# Fitting a nanobody to a Clostridium macro domain-containing protein

How can a binder cover hydrophobic side chains while satisfying the polar and charged groups between them? That is the problem posed by this site, a patch of helices and loops on a macro domain-containing protein from Clostridium sp.

Target: MTEMDLIMDEYLQEHFVNNPERSFKRYVEHRINDLIMSGEFEHPYNIYKRGNIDRRVHSKLKKVGDRYRPTKAIALAYCIALGLTEEEAEDLLYLAGYHFEDACLNDQIVKCCLEQQVYSASVVNTYIYRFSEVYGMKPTLVGSFPREA

Starting nanobody: QVKLEESGGGLVQAGGSLRLSCAASERSFDIDQMAWFRQAPGAEREFVAVILTAVDYPYYADSVKGRFTISRDNAKVTVYLQMNNLKREDTAVYFCAVSEQVNPIDDSDLYDYWGQGTQVTVSS

In silico complex, binder last:
């Protein structure tokens, strides 16, 4: 084993292997548990419902585990479902490999809804339809839909 | 189980008006979008109009925009489609449909419950 092999192995042990609590799945599961344990929600289904998150998406998250990477539409839906602040939503999006973009209509609508504590994908998607029409853009909804591959 | 019941169809001369109604049987069902689709003989079912119930926002197919108006009653159990300036190409069976979430509005496969349909015939 070369000196560089040892250096690389130690580096990856510290920065890649021993870097817990940095997955999209773990963030989501911790926040769901917090919402249930606080008594705000009785069942996780009600959390998923407010974000338009299909049960099959949650099953995929469990099956794939810590390396699960959602679409941006699903990641945004989780931000809404979990009742995140804008700052917390930035963290969750980052874990999925995304960020809020200033020039993205959907991102601005989601940010505004989170700031106003409007935690409903139905409301968010209604505004996406409304303002996509106002600005002559094709609407792209948040959440998961049947028949998504 | 939600049952949807359409009414108000019939025969009308071109340029005339009709008002369709659709009543939902269950008030406890969370409805996020209520829509009208139509199907002419030999054609695929096509989107006509939807109301997104979170803020009662209407959305229309281009072919009917400005002529048709979708609305809900104050009890939020009945959706209406006011059809003005009817044309022969509006002849179809009109179906009411609802969904528990805001899905892509024009994908008929994504609506949870459907009515039996009501015939609209526009004569020249």
């Amino acid at each position: 084993m070369t000196e560089m092999d040892l250096i690389m192995d130690e580096y990856l042990q510290e920065h890649f292997v021993n870097n817990p609590e940095r997955s999209f799945k773990r963030y989501v599961e911790h926040r769901i548990n917090d919402l249930i344990m606080s008594g705000e929600f009785e069942h996780p289904y009600n959390i998923y419902k407010r974000g338009n998150i299909d049960r099959r998406v949650h099953s995929k998250l469990k099956k794939v585990g810590d390396r699960y990477r959602p679409t941006k539409a699903i990641a945004l839906a989780y931000c809404i479902a979990l009742g995140l602040t804008e700052e917390e939503a930035e963290d969750l999006l980052y874990l999925a490999g995304y960020h809020f973009e200033d020039a993205c209509l959907n991102d601005q609508i989601v940010k505004c809804c989170l700031e106003q504590q409007v935690y409903s994908a139905s409301v968010v998607n209604t505004y996406i339809y409304r303002f996509s029409e106002v600005y002559g853009m094709k609407p792209t909804l948040v959440g998961s839909f049947p028949r998504e591959a | 189980q939600v049952k949807l019941e359409e009414s108000g169809g019939g025969l009308v001369q071109a340029g005339g008006s009709l008002r369709l109604s659709c009543a939902a049987s269950e008030r406890s069902f969370d409805i996020d979008q209520m829509a009208w689709f139509r199907q002419a003989p030999g054609a695929e079912r096509e989107f006509v109009a939807v109301i997104l119930t979170a803020v009662d926002y209407p959305y229309y197919a281009d072919s009917v925009k400005g002529r048709f108006t979708i609305s809900r009653d104050n009890a939020k159990v009945t959706v209406y489609l006011q059809m003005n300036n009817l044309k022969r190409e509006d002849t179809a069976v009109y179906f009411c449909a609802v969904s528990e979430q805001v899905n892509p509005i024009d994908d008929s496969d994504l609506y949870d419950y459907w009515g039996q349909g009501t015939q609209v015939t526009v004569s020249s």

Numbering is sequential along each chain and follows no antibody scheme. However believable they seem, all structures and binding effects here are computed, not measured. Each variant carries replacements in the nanobody and is compared with the running best, initially the starting design.

## p.Pro104Arg

Pro104 in CDR3 rests against target Leu141 and Phe145. What does a long, charged arginine do here?

Result: Affinity is expected to stay about the same, and the replacement is not kept. Arg104 retains Phe145 and trades Leu141 for a salt bridge with target Glu148, while neighbouring residues gain backbone hydrogen bonds. Gains and losses may cancel.

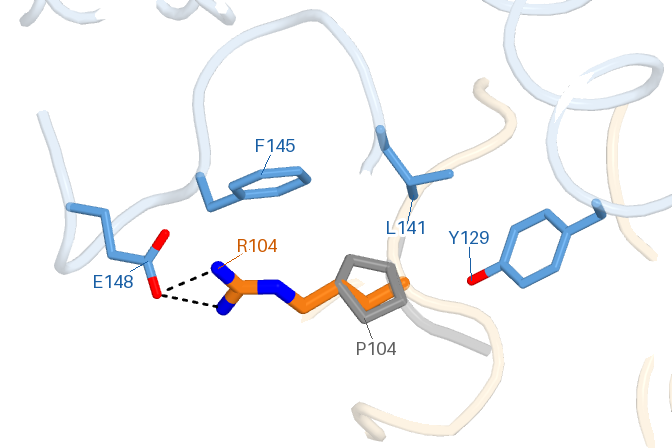
p.Pro104Arg, with the old side chain gray, the new one orange, and target Leu141, Phe145 and Glu148 blue. These views use one predicted model apiece and draw its polar contacts as dashes; the description keeps to bonds found in a majority of the models.

## p.Asp109Glu

Asp109 in CDR3 lies against target Arg147 and forms a salt bridge with it. Does a longer acid matter?

Result: The variant is expected to be a comparable binder and is set aside. Glu109 loses the packing but keeps the salt bridge, which suggests that either length serves.

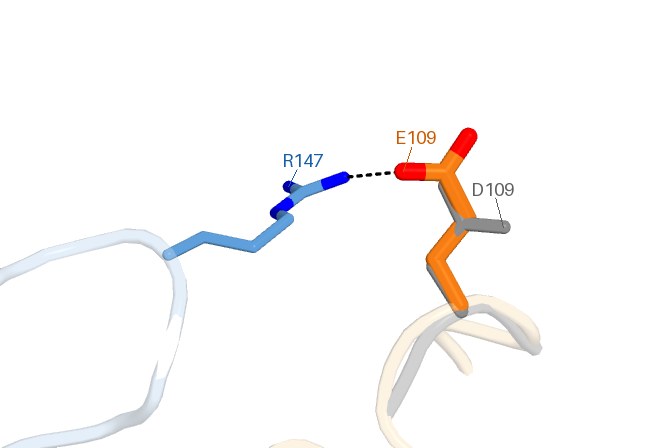
p.Asp109Glu beside target Arg147.

## p.Tyr59Lys/p.Ile105Thr

Tyr59 in CDR2 contacts target Tyr129 and Glu133. Ile105 in CDR3 also meets Tyr129, through packing and a backbone hydrogen bond. What follows when both become more polar?

Result: The pair is expected to reduce affinity greatly and is dropped. No reliable binding arrangement emerges. Lost cover around target Tyr129 is a possible cause, but the two effects cannot be separated.

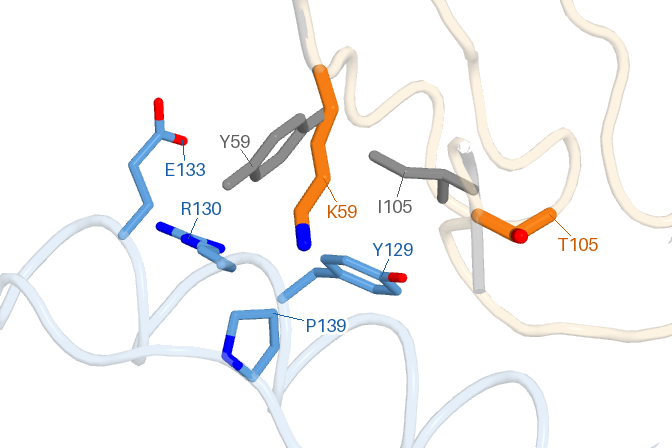
p.Tyr59Lys/p.Ile105Thr overlaid on the earlier pose, with target Tyr129, Arg130, Glu133 and Pro139.

## p.Tyr59Gly/p.Asp109Ile

Glycine removes the ring that meets target Tyr129 and Glu133, and isoleucine removes the charge paired with target Arg147. How does the design respond?

Result: It is expected to be a weaker binder, so the running best stands. Neither new residue holds a lasting target contact, and either loss could contribute.

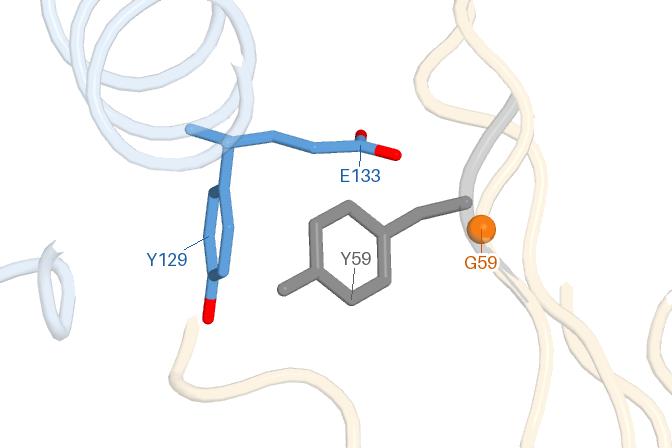
p.Tyr59Gly with target Tyr129 and Glu133.

## p.Leu52Ser/p.Tyr59Met

Leu52 in CDR2 sits against target Thr126 and Tyr129, and binder Tyr59 against Tyr129 and Glu133. What happens with a small serine and a flexible methionine?

Result: A much weaker binder is expected, and neither replacement stays. Its placement on the target is uncertain, perhaps because two supports for Tyr129 change together.

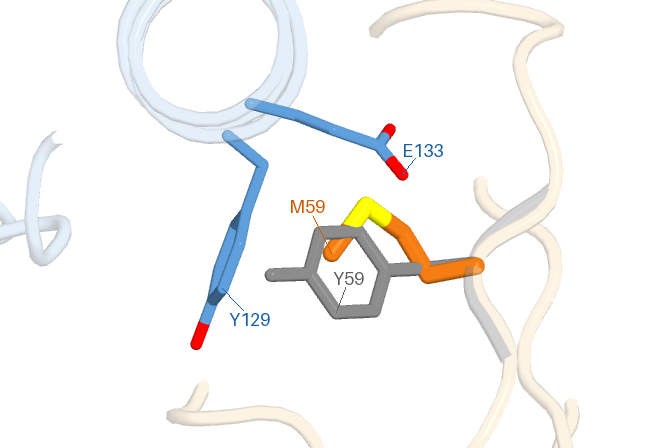
p.Tyr59Met overlaid on the earlier pose, with target Tyr129 and Glu133.

## p.Leu110Ala

Leu110 in CDR3 leans on target Pro146. What does shortening it do?

Result: Little change in affinity is expected, and leucine remains. Alanine still reaches Pro146, so the extra bulk appears dispensable.

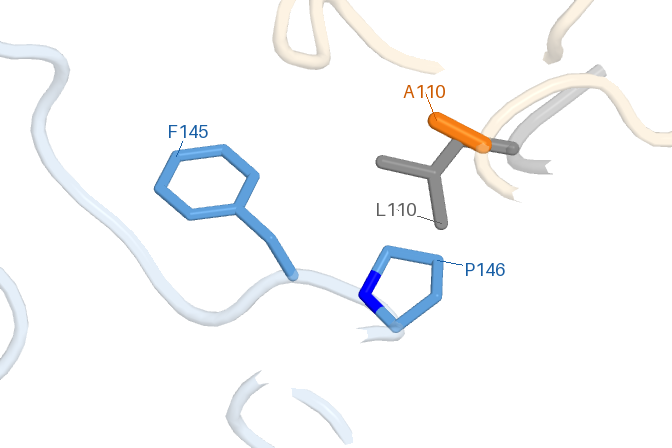
p.Leu110Ala near target Phe145 and Pro146.

## p.Ala54Gly

Ala54 in CDR2 contacts target Val123. How much does one methyl group matter?

Result: Removing it is expected to reduce affinity sharply, so glycine is rejected. The variant has no dependable bound position. Lost hydrophobic contact and a looser loop are both plausible reasons.

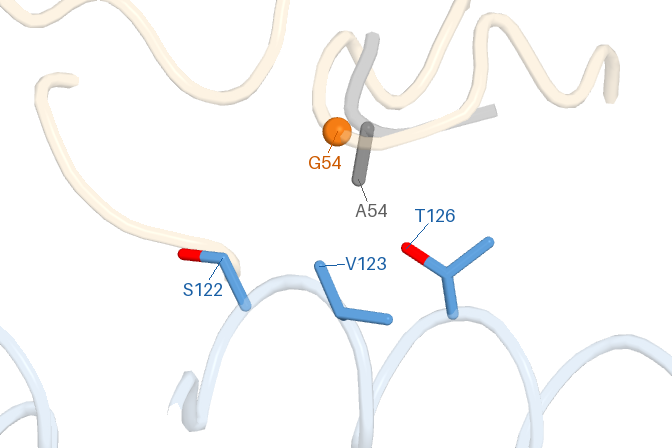
p.Ala54Gly with target Ser122, Val123 and Thr126.

## p.Glu100Gly/p.Leu110Gln

In CDR3, Glu100 makes a backbone hydrogen bond to target Lys49, and Leu110 touches target Pro146. What comes of removing the acid and making the leucine polar?

Result: Together they are expected to enhance affinity, and this variant becomes the running best. Gly100 has no persistent contact, and Gln110 only grazes target Phe145, Pro146 and Arg147. Binder Val102 gains a backbone hydrogen bond to target Asn125. The loop may settle differently, but the edited residues' contacts do not explain the gain, and neither can be credited alone.

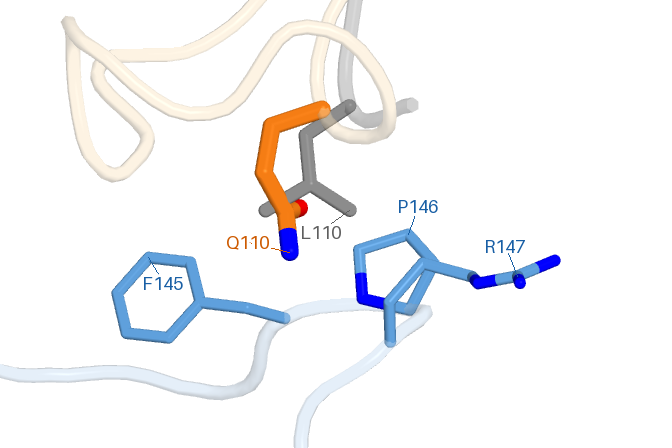
p.Leu110Gln with target Phe145, Pro146 and Arg147.

## p.Leu52Ile/p.Pro104Gly

Binder Leu52 meets target Thr126 and Tyr129, while binder Pro104 meets target Leu141 and Phe145. What if the first branches nearer the backbone and the second loses its ring?

Result: The variant is expected to be a far weaker binder and is discarded. No convincing complex is predicted. Altered shape or added flexibility could be responsible, although the earlier arginine suggests that proline itself is not essential.

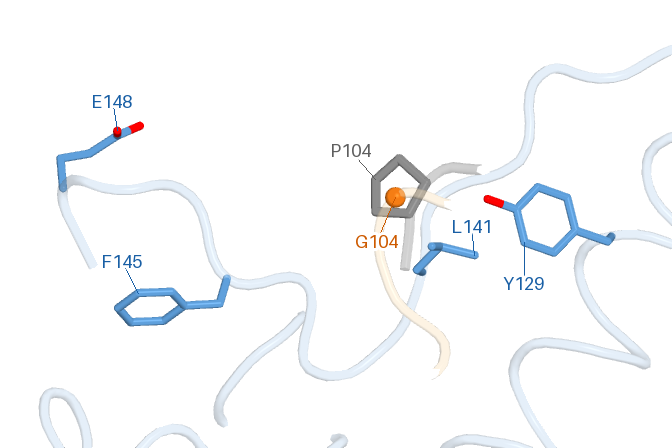
p.Pro104Gly among target Tyr129, Leu141, Phe145 and Glu148.

## p.Ile105Phe

Binder Ile105 lies against target Tyr129 and hydrogen-bonds to it through the backbone. How does an aromatic ring compare?

Result: Phenylalanine is expected to reduce affinity and is not kept. Both contacts persist, and binder Tyr59 and Asn103 gain hydrogen bonds to Tyr129, but framework Lys65 loses its salt bridge with target Glu133. The larger ring may shift the interface.

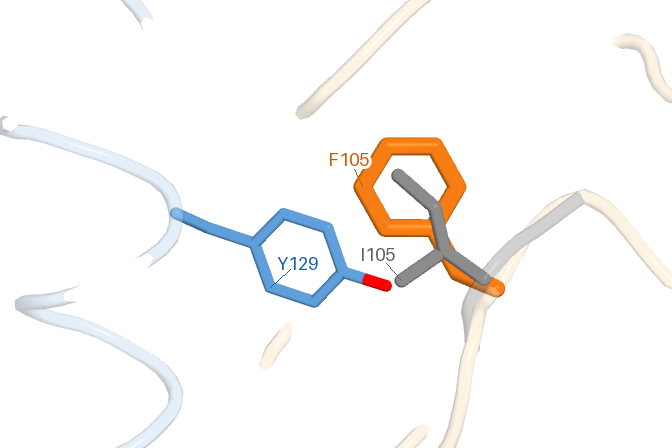
p.Ile105Phe beside target Tyr129.

## p.Tyr57Val

Tyr57 in CDR2 spans target Thr126 and Arg130 and hydrogen-bonds to Glu133. What changes with a compact valine?

Result: A weaker binder is expected, so tyrosine stays. Val57 reaches only Thr126. Binder Tyr59 gains a hydrogen bond to the Arg130 backbone, but the Lys65 salt bridge disappears. Losing both polar links to Glu133 probably contributes.

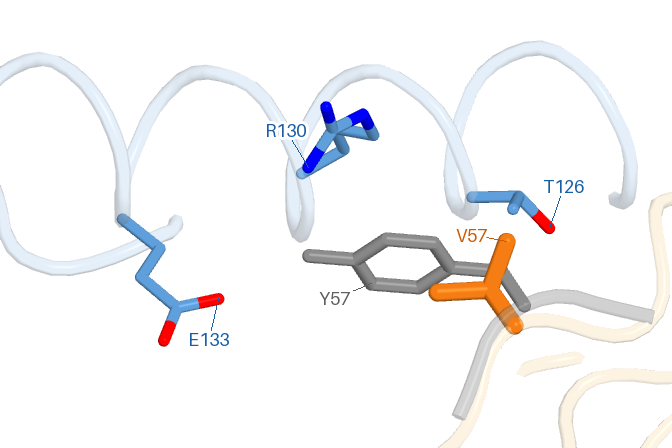
p.Tyr57Val with target Thr126, Arg130 and Glu133.

## p.Val102Gln

Val102 in CDR3 sits among target Ser122, Asn125 and Tyr129, with backbone hydrogen bonds to Asn52 and Asn125. How does an amide fare among these polar groups?

Result: It is expected to reduce affinity greatly, and valine is retained. Gln102 hydrogen-bonds to Asn125 and the Ser122 backbone but leaves Tyr129. Elsewhere, binder Asp32 switches from target Ser122 to Lys49, and binder Leu52 loses target Thr126. The new polar contacts apparently cannot repay the disturbed packing.

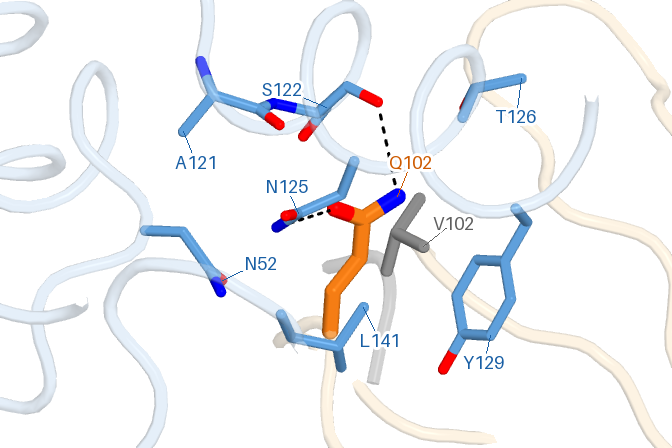
p.Val102Gln among target Asn52, Ser122, Asn125 and Tyr129.

## p.Val102Ile/p.Ile105Tyr

Binder Val102 and Ile105 both press against target Tyr129. What happens when both grow?

Result: This variant is expected to be a much weaker binder and goes no further. Its binding position is unresolved. Crowding is plausible, though it cannot be assigned to either replacement.

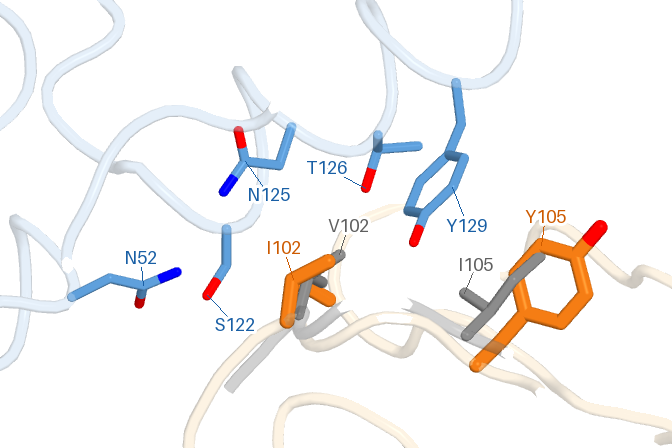
p.Val102Ile/p.Ile105Tyr with target Ser122, Asn125 and Tyr129.

## p.Val55Ile

Val55 in CDR2 just brushes target Thr126. What does one more carbon do?

Result: The replacement is expected to enhance affinity and joins the running best. Ile55 settles against target Thr126 and Tyr127, probably filling space that valine leaves open.

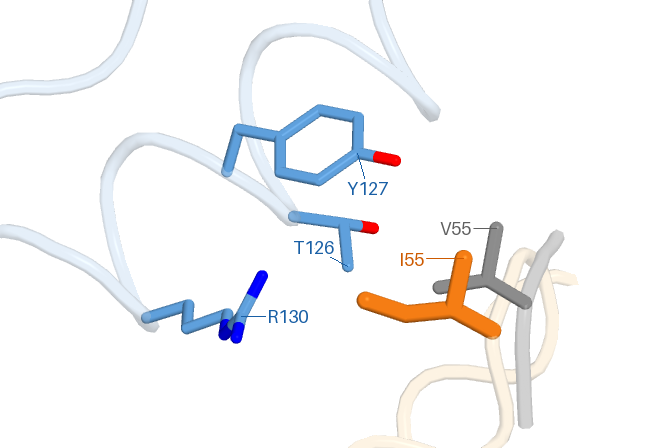
p.Val55Ile with target Thr126, Tyr127 and Arg130.

## p.Ala54Ile

In the running best, Ala54 makes only glancing contact with target Val123 and Thr126. How does a larger, branched side chain fare?

Result: The variant is expected to be a stronger binder and is carried forward. Ile54 rests on target Ser122 and Val123, although binder Gln101 loses its hydrogen bond to the target Ser144 backbone. Together with the glycine result, this suggests that the position rewards hydrophobic bulk.

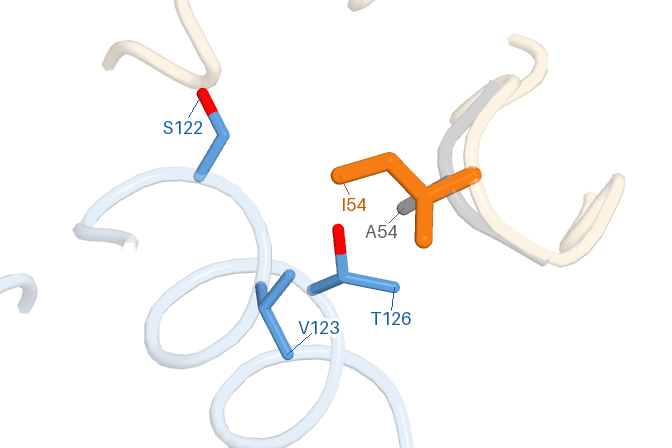
p.Ala54Ile with target Ser122, Val123 and Thr126.

## p.Val102Tyr

Binder Val102 now makes backbone hydrogen bonds to target Ser122 and Asn125 and nestles against both, as well as Tyr129. What does a tyrosine do here?

Result: Tyrosine is expected to reduce affinity severely and is not adopted. No trustworthy placement is found. Every larger residue tried here belongs to a variant predicted to bind far more weakly, which suggests limited room.

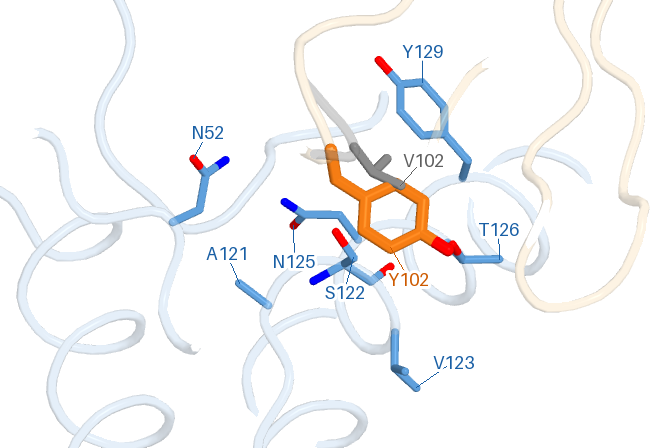
p.Val102Tyr overlaid on the earlier pose, with target Asn52, Ser122, Asn125 and Tyr129.

## p.Ala54Ile/p.Val55Ile/p.Glu100Gly/p.Leu110Gln

The overall best design carries these four replacements. It is expected to be a far stronger binder than the starting nanobody, and its interface is predicted with confidence.

Final nanobody: QVKLEESGGGLVQAGGSLRLSCAASERSFDIDQMAWFRQAPGAEREFVAVILTIIDYPYYADSVKGRFTISRDNAKVTVYLQMNNLKREDTAVYFCAVSGQVNPIDDSDQYDYWGQGTQVTVSS

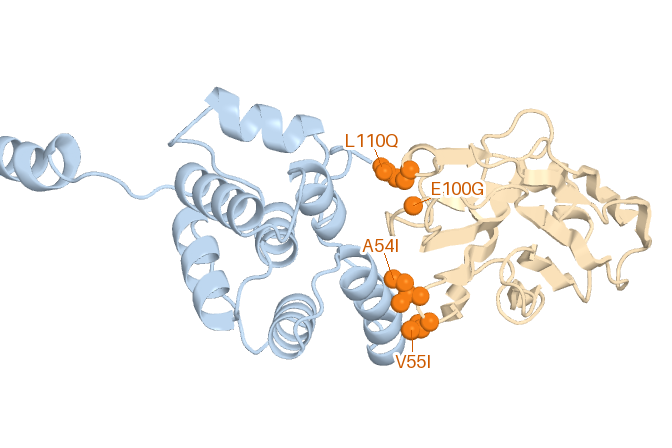
The final complex, with the target pale blue, the binder pale orange and the changed side chains as orange spheres.

## What this target wants

The predictions favor close hydrophobic packing along the target helix from Ser122 to Glu133. Binder Leu52, Tyr59, Val102 and Ile105 gather around target Tyr129, with compact valine preferred at 102 and isoleucine preferred over an aromatic ring at 105. Isoleucines at 54 and 55 extend the cover over target Ser122, Val123 and Thr126.

Polar links frame this packing. Binder Tyr57 and Lys65 offer a hydroxyl and a positive charge to target Glu133, while binder Asp32 hydrogen-bonds to target Ser122. Binder positions 104, 109 and 110 appear more tolerant, accepting arginine, glutamate and alanine respectively. Gly100 and Gln110 are supported only as a pair.

The predictions argue against enlarging binder position 102, putting glycine at 54, shortening Tyr57 or altering several contacts around target Tyr129 at once. Extra hydrogen bonds alone do not make a stronger predicted binder.